# Mutating a minibinder against HlyU

The target is the transcriptional activator HlyU from a Candidatus Competibacteraceae bacterium.

Target sequence: MAIGSLFKKFLGAGASTPPAAETVDYNGYQIQPQPKQQGGQFVTAGIIRKTIGEQLKEQTFIRADTHTSFDDACAHSVRKAQQIIDEQGDRLFEH

Starting binder, 63 residues: SNLYEKASPEELYRIVLDFVRENGLPPELVEKWFKMLKGFTGKQIEQNLRDLAREYRRDHPRQ

The predicted pose of the binder on its target:
Amino acid sequence: MAIGSLFKKFLGAGASTPPAAETVDYNGYQIQPQPKQQGGQFVTAGIIRKTIGEQLKEQTFIRADTHTSFDDACAHSVRKAQQIIDEQGDRLFEH
Amino acid sequence: SNLYEKASPEELYRIVLDFVRENGLPPELVEKWFKMLKGFTGKQIEQNLRDLAREYRRDHPRQ
Repeated sequence: MAIGSLFKKFLGAGASTPPAAETVDYNGYQIQPQPKQQGGQFVTAGIIRKTIGEQLKEQTFIRADTHTSFDDACAHSVRKAQQIIDEQGDRLFEH
Repeated sequence: SNLYEKASPEELYRIVLDFVRENGLPPELVEKWFKMLKGFTGKQIEQNLRDLAREYRRDHPRQ
């Protein structure tokens, strides 16, 4: 399927998959940084996962901090996820 | 309004607008947070709005 050929480029041209960085293990949680690209910036965002009772739980987070570097956004996203885990523990999956 | 399905753009806008107004936050945050929260479920939107607001107030202590 040619992405940009079906419509004007407005539908196909904006369809970029955000890159994802390698997961980080933290206190039994798995953090996957997934900065969201908005314009020329990357917004702090990611996914926190943990297996609880044989179920894989997931929670997506996003924060207002932006970065021009993907690597900086990933590092900051890991730090924010660690803060969420420290503050909420398993309760973070109950939202 | 199923909290476990992705919110429609109309639902997202309503949720963000109501949250910003109910919390006395600057109206320019409506467009910013609307753009940021596309693709989330209603439950995820509510949690992240509270966190975004907490962080905004920390960064703007007189607002």

All structures and binding outcomes here come from computer prediction, and none has been measured.

## Helix 1 and the contacts around target I62 and R63

If the binder carried E10A, would its predicted binding get stronger? No, it stays about the same. Neither glutamate nor alanine at this helix 1 position makes steady contact with the target. The starting design remains the parent, the best design so far, on which each new mutant is built.

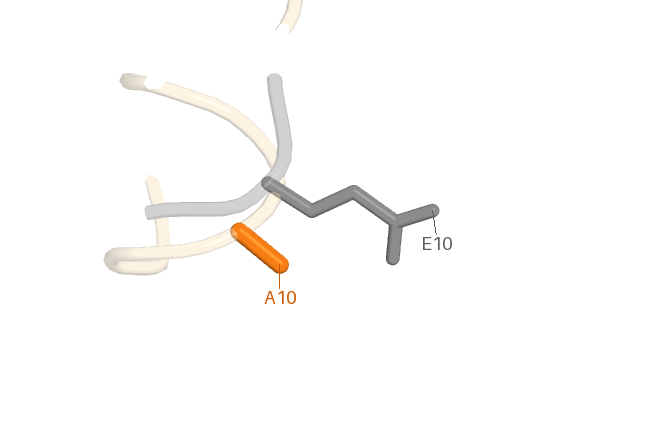
E10A, with no target residue near enough to draw; close-ups show the old side chain in gray, the new one in orange and target residues in blue. Only one of the repeated predictions is pictured each time, with dashes for its possible hydrogen bonds; the text follows the consensus of the predictions, so the two can differ.

Does the M36Q mutant gain or lose predicted affinity? It loses affinity. In helix 2, binder M36 lies against target I62, R63 and A64, while its backbone hydrogen-bonds to target K36. The mutant has no reliable placement on the target, but polar glutamine probably covers this patch less well than methionine.

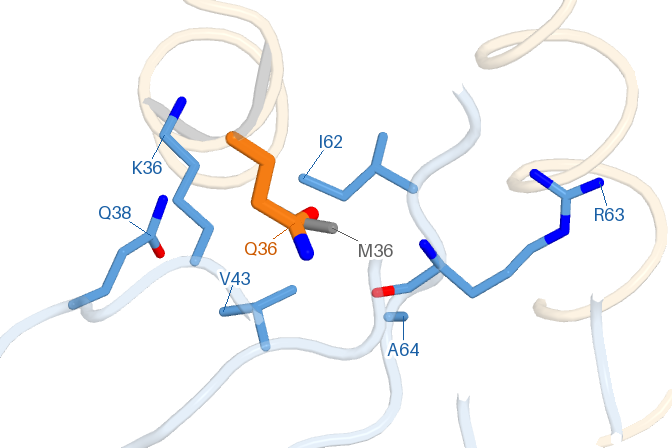
M36Q, overlaid on the parent's pose, with target K36, Q38, V43, I62, R63 and A64.

Up, down or flat: where does F40M send predicted binding? Down. From a binder loop, F40 rests on target T60 and I62. The methionine mutant cannot be positioned with confidence, which suggests that a flexible hydrophobic chain is a poor substitute for a broad, rigid ring.

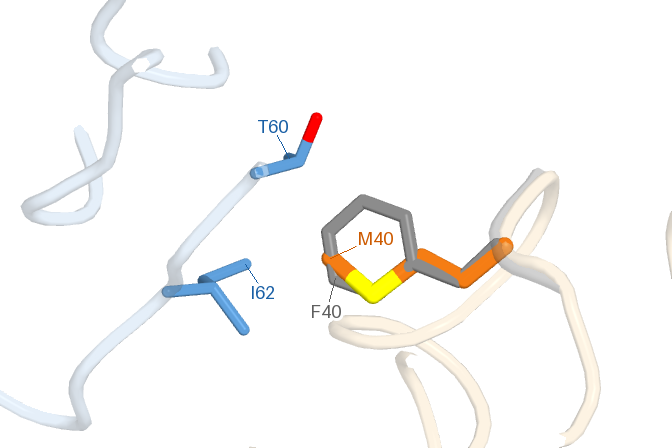
F40M, overlaid on the parent's pose, with target T60 and I62.

Would D51G strengthen modelled binding? Yes, and this mutant becomes the parent. In helix 3, binder D51 packs against target R63 and forms a salt bridge with it, whereas glycine only grazes it. Those losses alone do not explain a gain. However, binder E55 now pairs with R63 as well as target K80, so removing the aspartate may let the arginine settle more favorably.

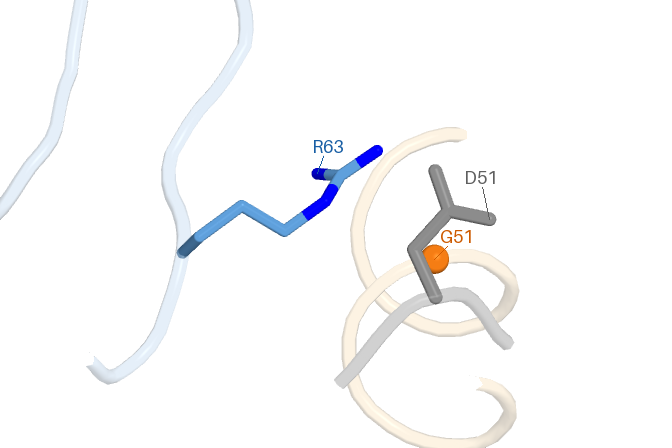
D51G beside target R63.

Is E55D predicted to gain or lose affinity? It loses affinity. Binder E55, in helix 3, both packs against and forms salt bridges with target R63 and K80. Aspartate keeps the bridges and no longer sits near the like-charged target D65, and binder R58 gains a bridge to target E87. The packing disappears, though, so glutamate's extra carbon seems to matter.

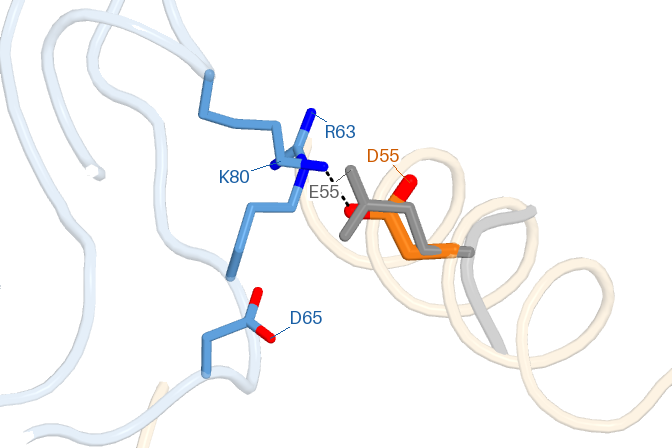
E55D with target R63, D65 and K80.

## Helix 2, the loop and helix 3

Does V30A move computed binding up or down, or leave it flat? Flat. Neither side chain at this helix 2 position steadily touches the target. The bridge from binder R58 to target E87 appears here too, without evident benefit.

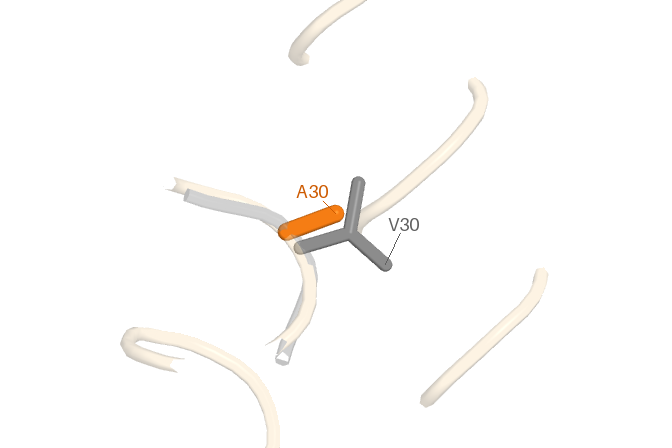
V30A, with no target residue near enough to draw.

With L52K, would the binder be expected to hold on more tightly? No, predicted binding is far weaker. Binder L52, in helix 3, nestles against target R63 and A64. The mutant finds no dependable pose, plausibly because lysine replaces a snug hydrophobic contact with a positive charge beside an arginine.

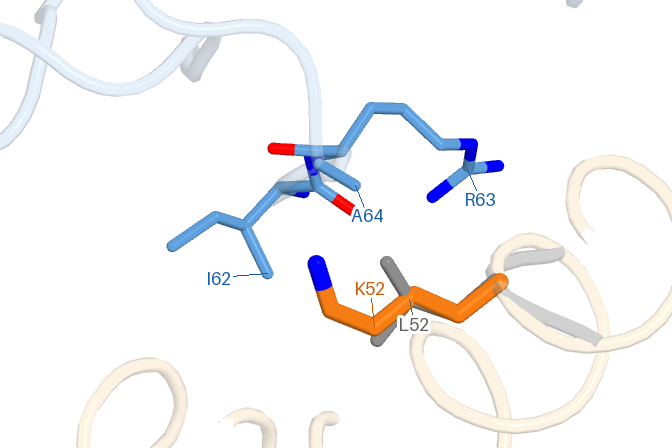
L52K, overlaid on the parent's pose, with target I62, R63 and A64.

Does F40L raise or lower predicted affinity? It lowers it. Leucine in the loop still reaches target I62 but gives up T60, and binder N48 also stops packing against I62. Taken with F40M, this suggests that the ring's breadth is needed to span both target residues.

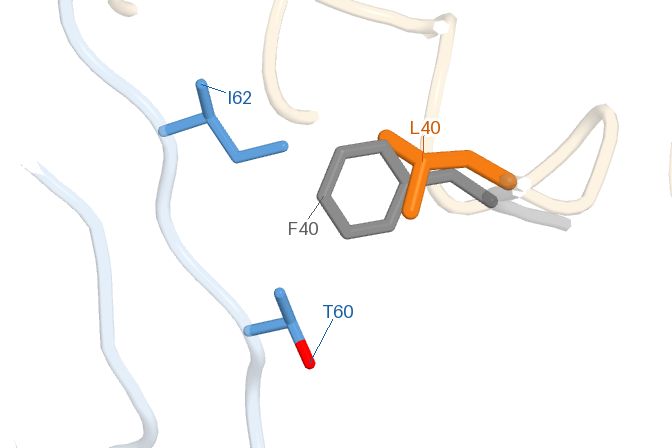
F40L with target T60 and I62.

Up, down or flat: what is the prediction for R58E? Flat. Binder R58, in helix 3, sits near the like-charged target K80. Glutamate removes that pairing but makes no steady contact of its own, so the repulsion probably costs little.

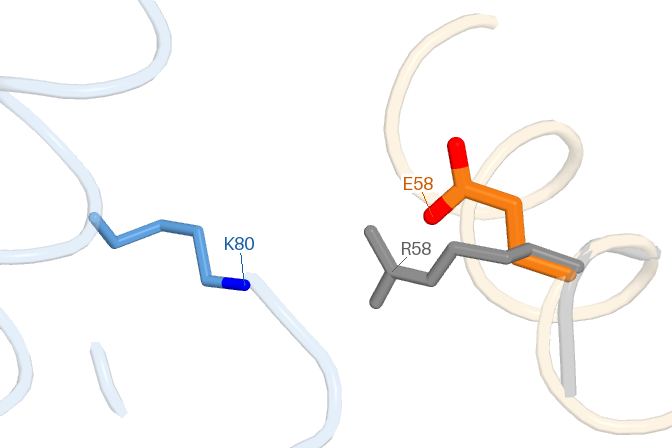
R58E near target K80.

If the binder carried K43I, would modelled binding get stronger? Yes, much stronger, and the mutation joins D51G in the parent. Lysine and isoleucine at this helix 3 position both pack against target H95, the last residue of the chain. A compact, uncharged side chain may fit the histidine ring better, though the contacts do not show why the gain is so large. The bridge from binder R58 to target E87 returns, but it also appeared in mutants that gained nothing.

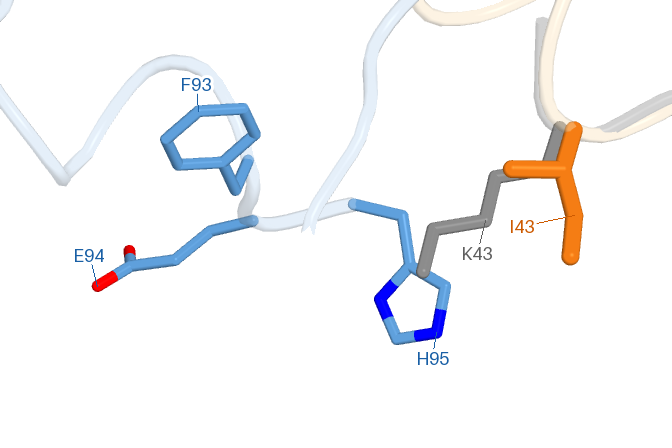
K43I with target F93, E94 and H95.

Does G51D, which restores the original aspartate, gain or lose predicted affinity? It loses a great deal. Glycine only brushes target R63, yet with aspartate back the complex has no trustworthy pose. This agrees with D51G and suggests that leaving room here is worth more than a possible salt bridge, even with I43 in place.

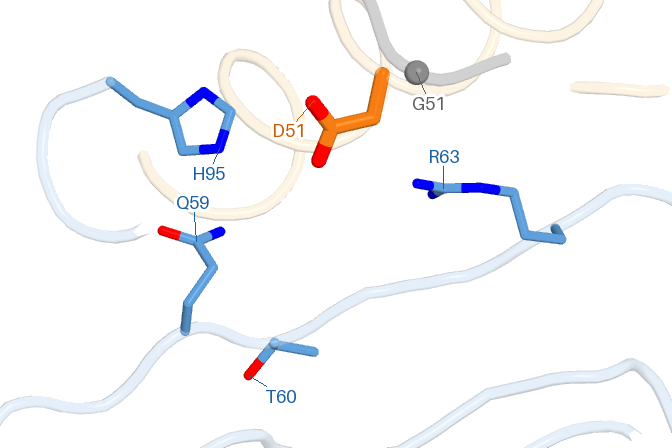
G51D with target Q59, T60, R63 and H95.

## The face along target T60 to A64

Which way does N48F move predicted binding: up, down or flat? Sharply down. From helix 3, binder N48 hydrogen-bonds to the backbone of target T60 and I62 and to R63, while packing against F61 and I62. Phenylalanine touches T60, F61 and I62 but cannot make those bonds. Binder Q47 gains a bond to the T60 backbone, but binder F40 loses T60 and I62, and binder M36 loses R63. The ring seems both to remove a polar anchor and to displace its neighbors.

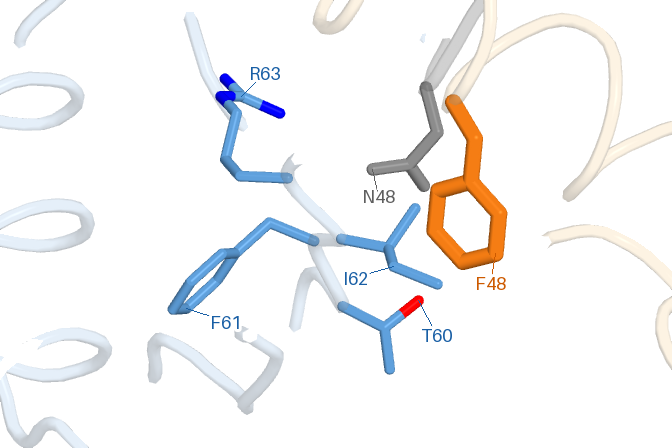
N48F with target T60, F61, I62 and R63.

Would L37S make computed binding stronger? No, it becomes much weaker, with no convincing pose. Binder L37, in helix 2, only skims target K36 and I62, so direct contact hardly explains the loss. Leucine may instead support the binder's own fold in a way that small, polar serine cannot.

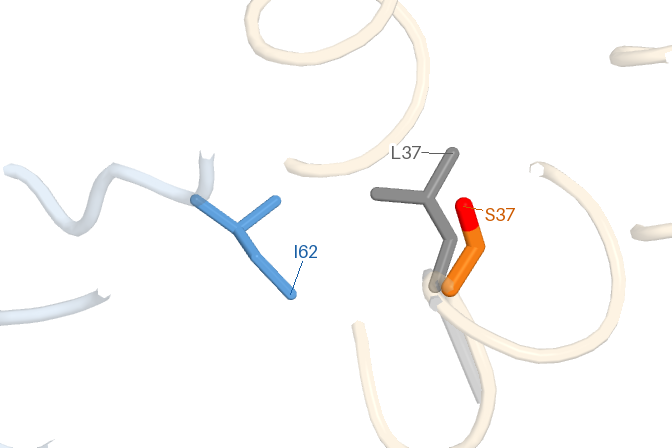
L37S beside target I62.

Does the M36D mutant gain or lose modelled affinity? It loses heavily, and its placement is uncertain. Aspartate is short and charged, and probably cannot cover target I62, R63 and A64 as methionine does. As with M36Q, a polar side chain seems unsuited to this patch, even one that could attract the arginine.

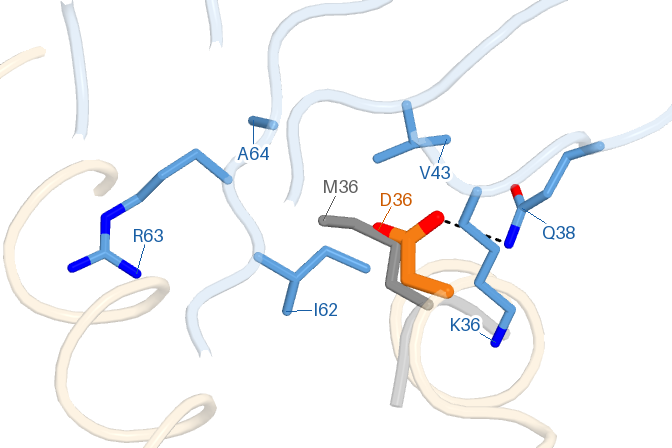
M36D with target K36, Q38, V43, I62, R63 and A64.

Up, down or flat: how is L52Y expected to affect binding? Far down, with no reliable pose. Tyrosine may be too bulky for the space that leucine fills against target R63 and A64. Together with L52K, this points to a site that wants a medium-sized hydrophobic side chain.

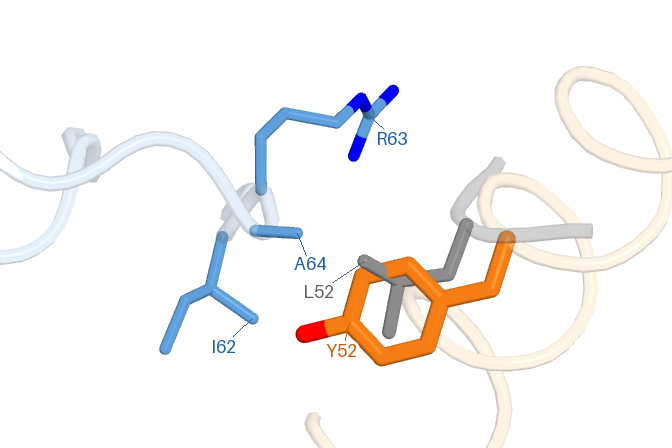
L52Y with target I62, R63 and A64.

## Along helix 3 and the edges of the site

If the binder carried E55M, would predicted binding improve? No, it weakens greatly, and the pose becomes uncertain. Methionine is long enough to pack but cannot form glutamate's salt bridges to target R63 and K80. Since E55D keeps the charge and still falls short, the position appears to need both charge and reach.

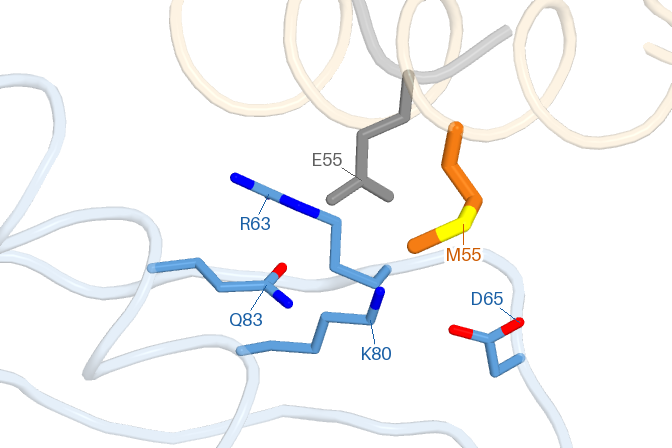
E55M with target R63, D65, K80 and Q83.

Is Q47F predicted to gain or lose affinity? It gains a great deal, and joins D51G+K43I in the parent. Binder Q47, in helix 3, hydrogen-bonds to target Q59 and packs against Q59 and H95. Phenylalanine gives up the bond and H95, keeps touching Q59, and reaches target F61 and L92. Covering those hydrophobic side chains probably outweighs one hydrogen bond. The same ring fares very differently next door at position 48, where the target offers backbone groups to bond with.

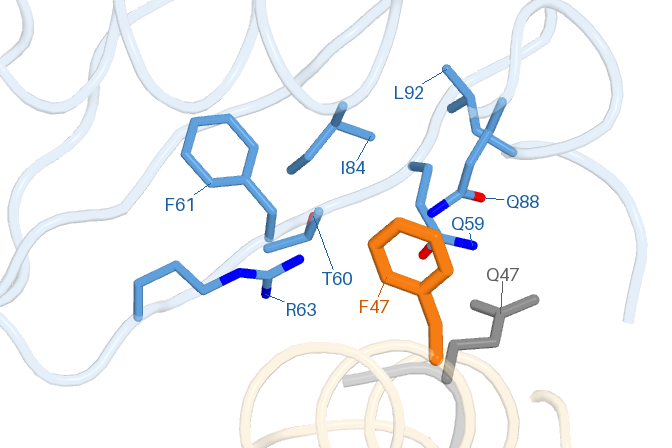
Q47F with target Q59, T60, F61, R63, I84, Q88 and L92.

Does L37F send computed binding up or down, or leave it flat? Down. Phenylalanine packs against target I62, which leucine only skims, so the added contact does not account for the result. With serine also unfavorable, leucine's size and shape may be what best fits this part of the binder.

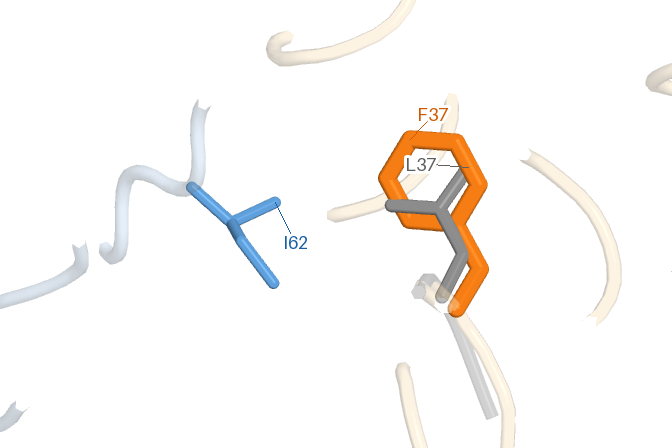
L37F beside target I62.

Would Y4W strengthen predicted binding? No, it stays about the same. In a loop near the binder's N-terminus, tyrosine just grazes target H95 and tryptophan packs against it. This peripheral contact apparently adds little, and the parent is kept.

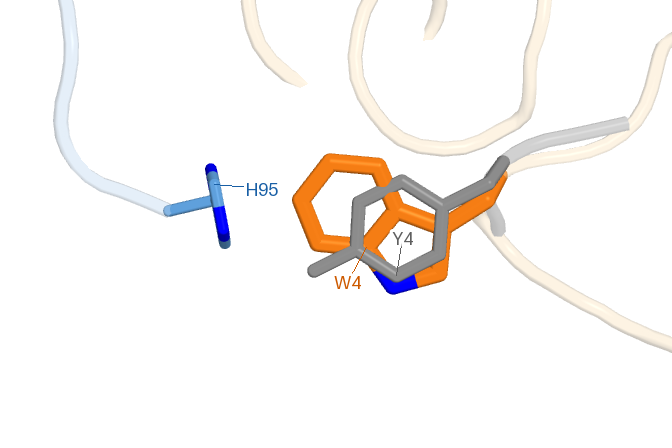
Y4W beside target H95.

## What the target wants from a binder

The best design carries K43I+Q47F+D51G. It is predicted to bind far better than the starting binder, with a confidently modelled interface.

Final sequence: SNLYEKASPEELYRIVLDFVRENGLPPELVEKWFKMLKGFTGIQIEFNLRGLAREYRRDHPRQ

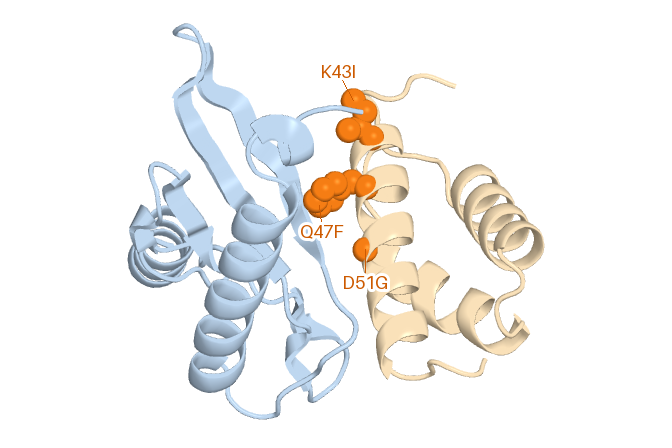
The whole final complex, with the target in pale blue, the binder in pale orange and the side chains that differ from the start as orange spheres.

The predictions favor a binder that hydrogen-bonds to the target strand at T60 to I62 and surrounds it with well-fitted hydrophobic side chains. Binder N48 supplies the polar anchor. Around it, they favor methionine at binder position 36 against target I62 and R63, an aromatic ring at 40 across T60 and I62, and leucine at 52 against R63 and A64. Toward the target's C-terminus, they favor phenylalanine at 47 against F61 and L92, and isoleucine at 43 against H95.

Near target R63, the favored arrangement is glycine at binder position 51 and glutamate at 55, which reaches both R63 and K80. Leucine is preferred at 37 despite its light contact. In the final model, binder Q44 also hydrogen-bonds to target T60 and binder R54 pairs with target E87, though neither was varied.

The predictions argue against polar side chains at 36, nonaromatic ones at 40, a ring at 48, aspartate at 51, charge or extra bulk at 52, and a shorter or neutral residue at 55. The mutations tried at binder positions 4, 10, 30 and 58 make little computed difference.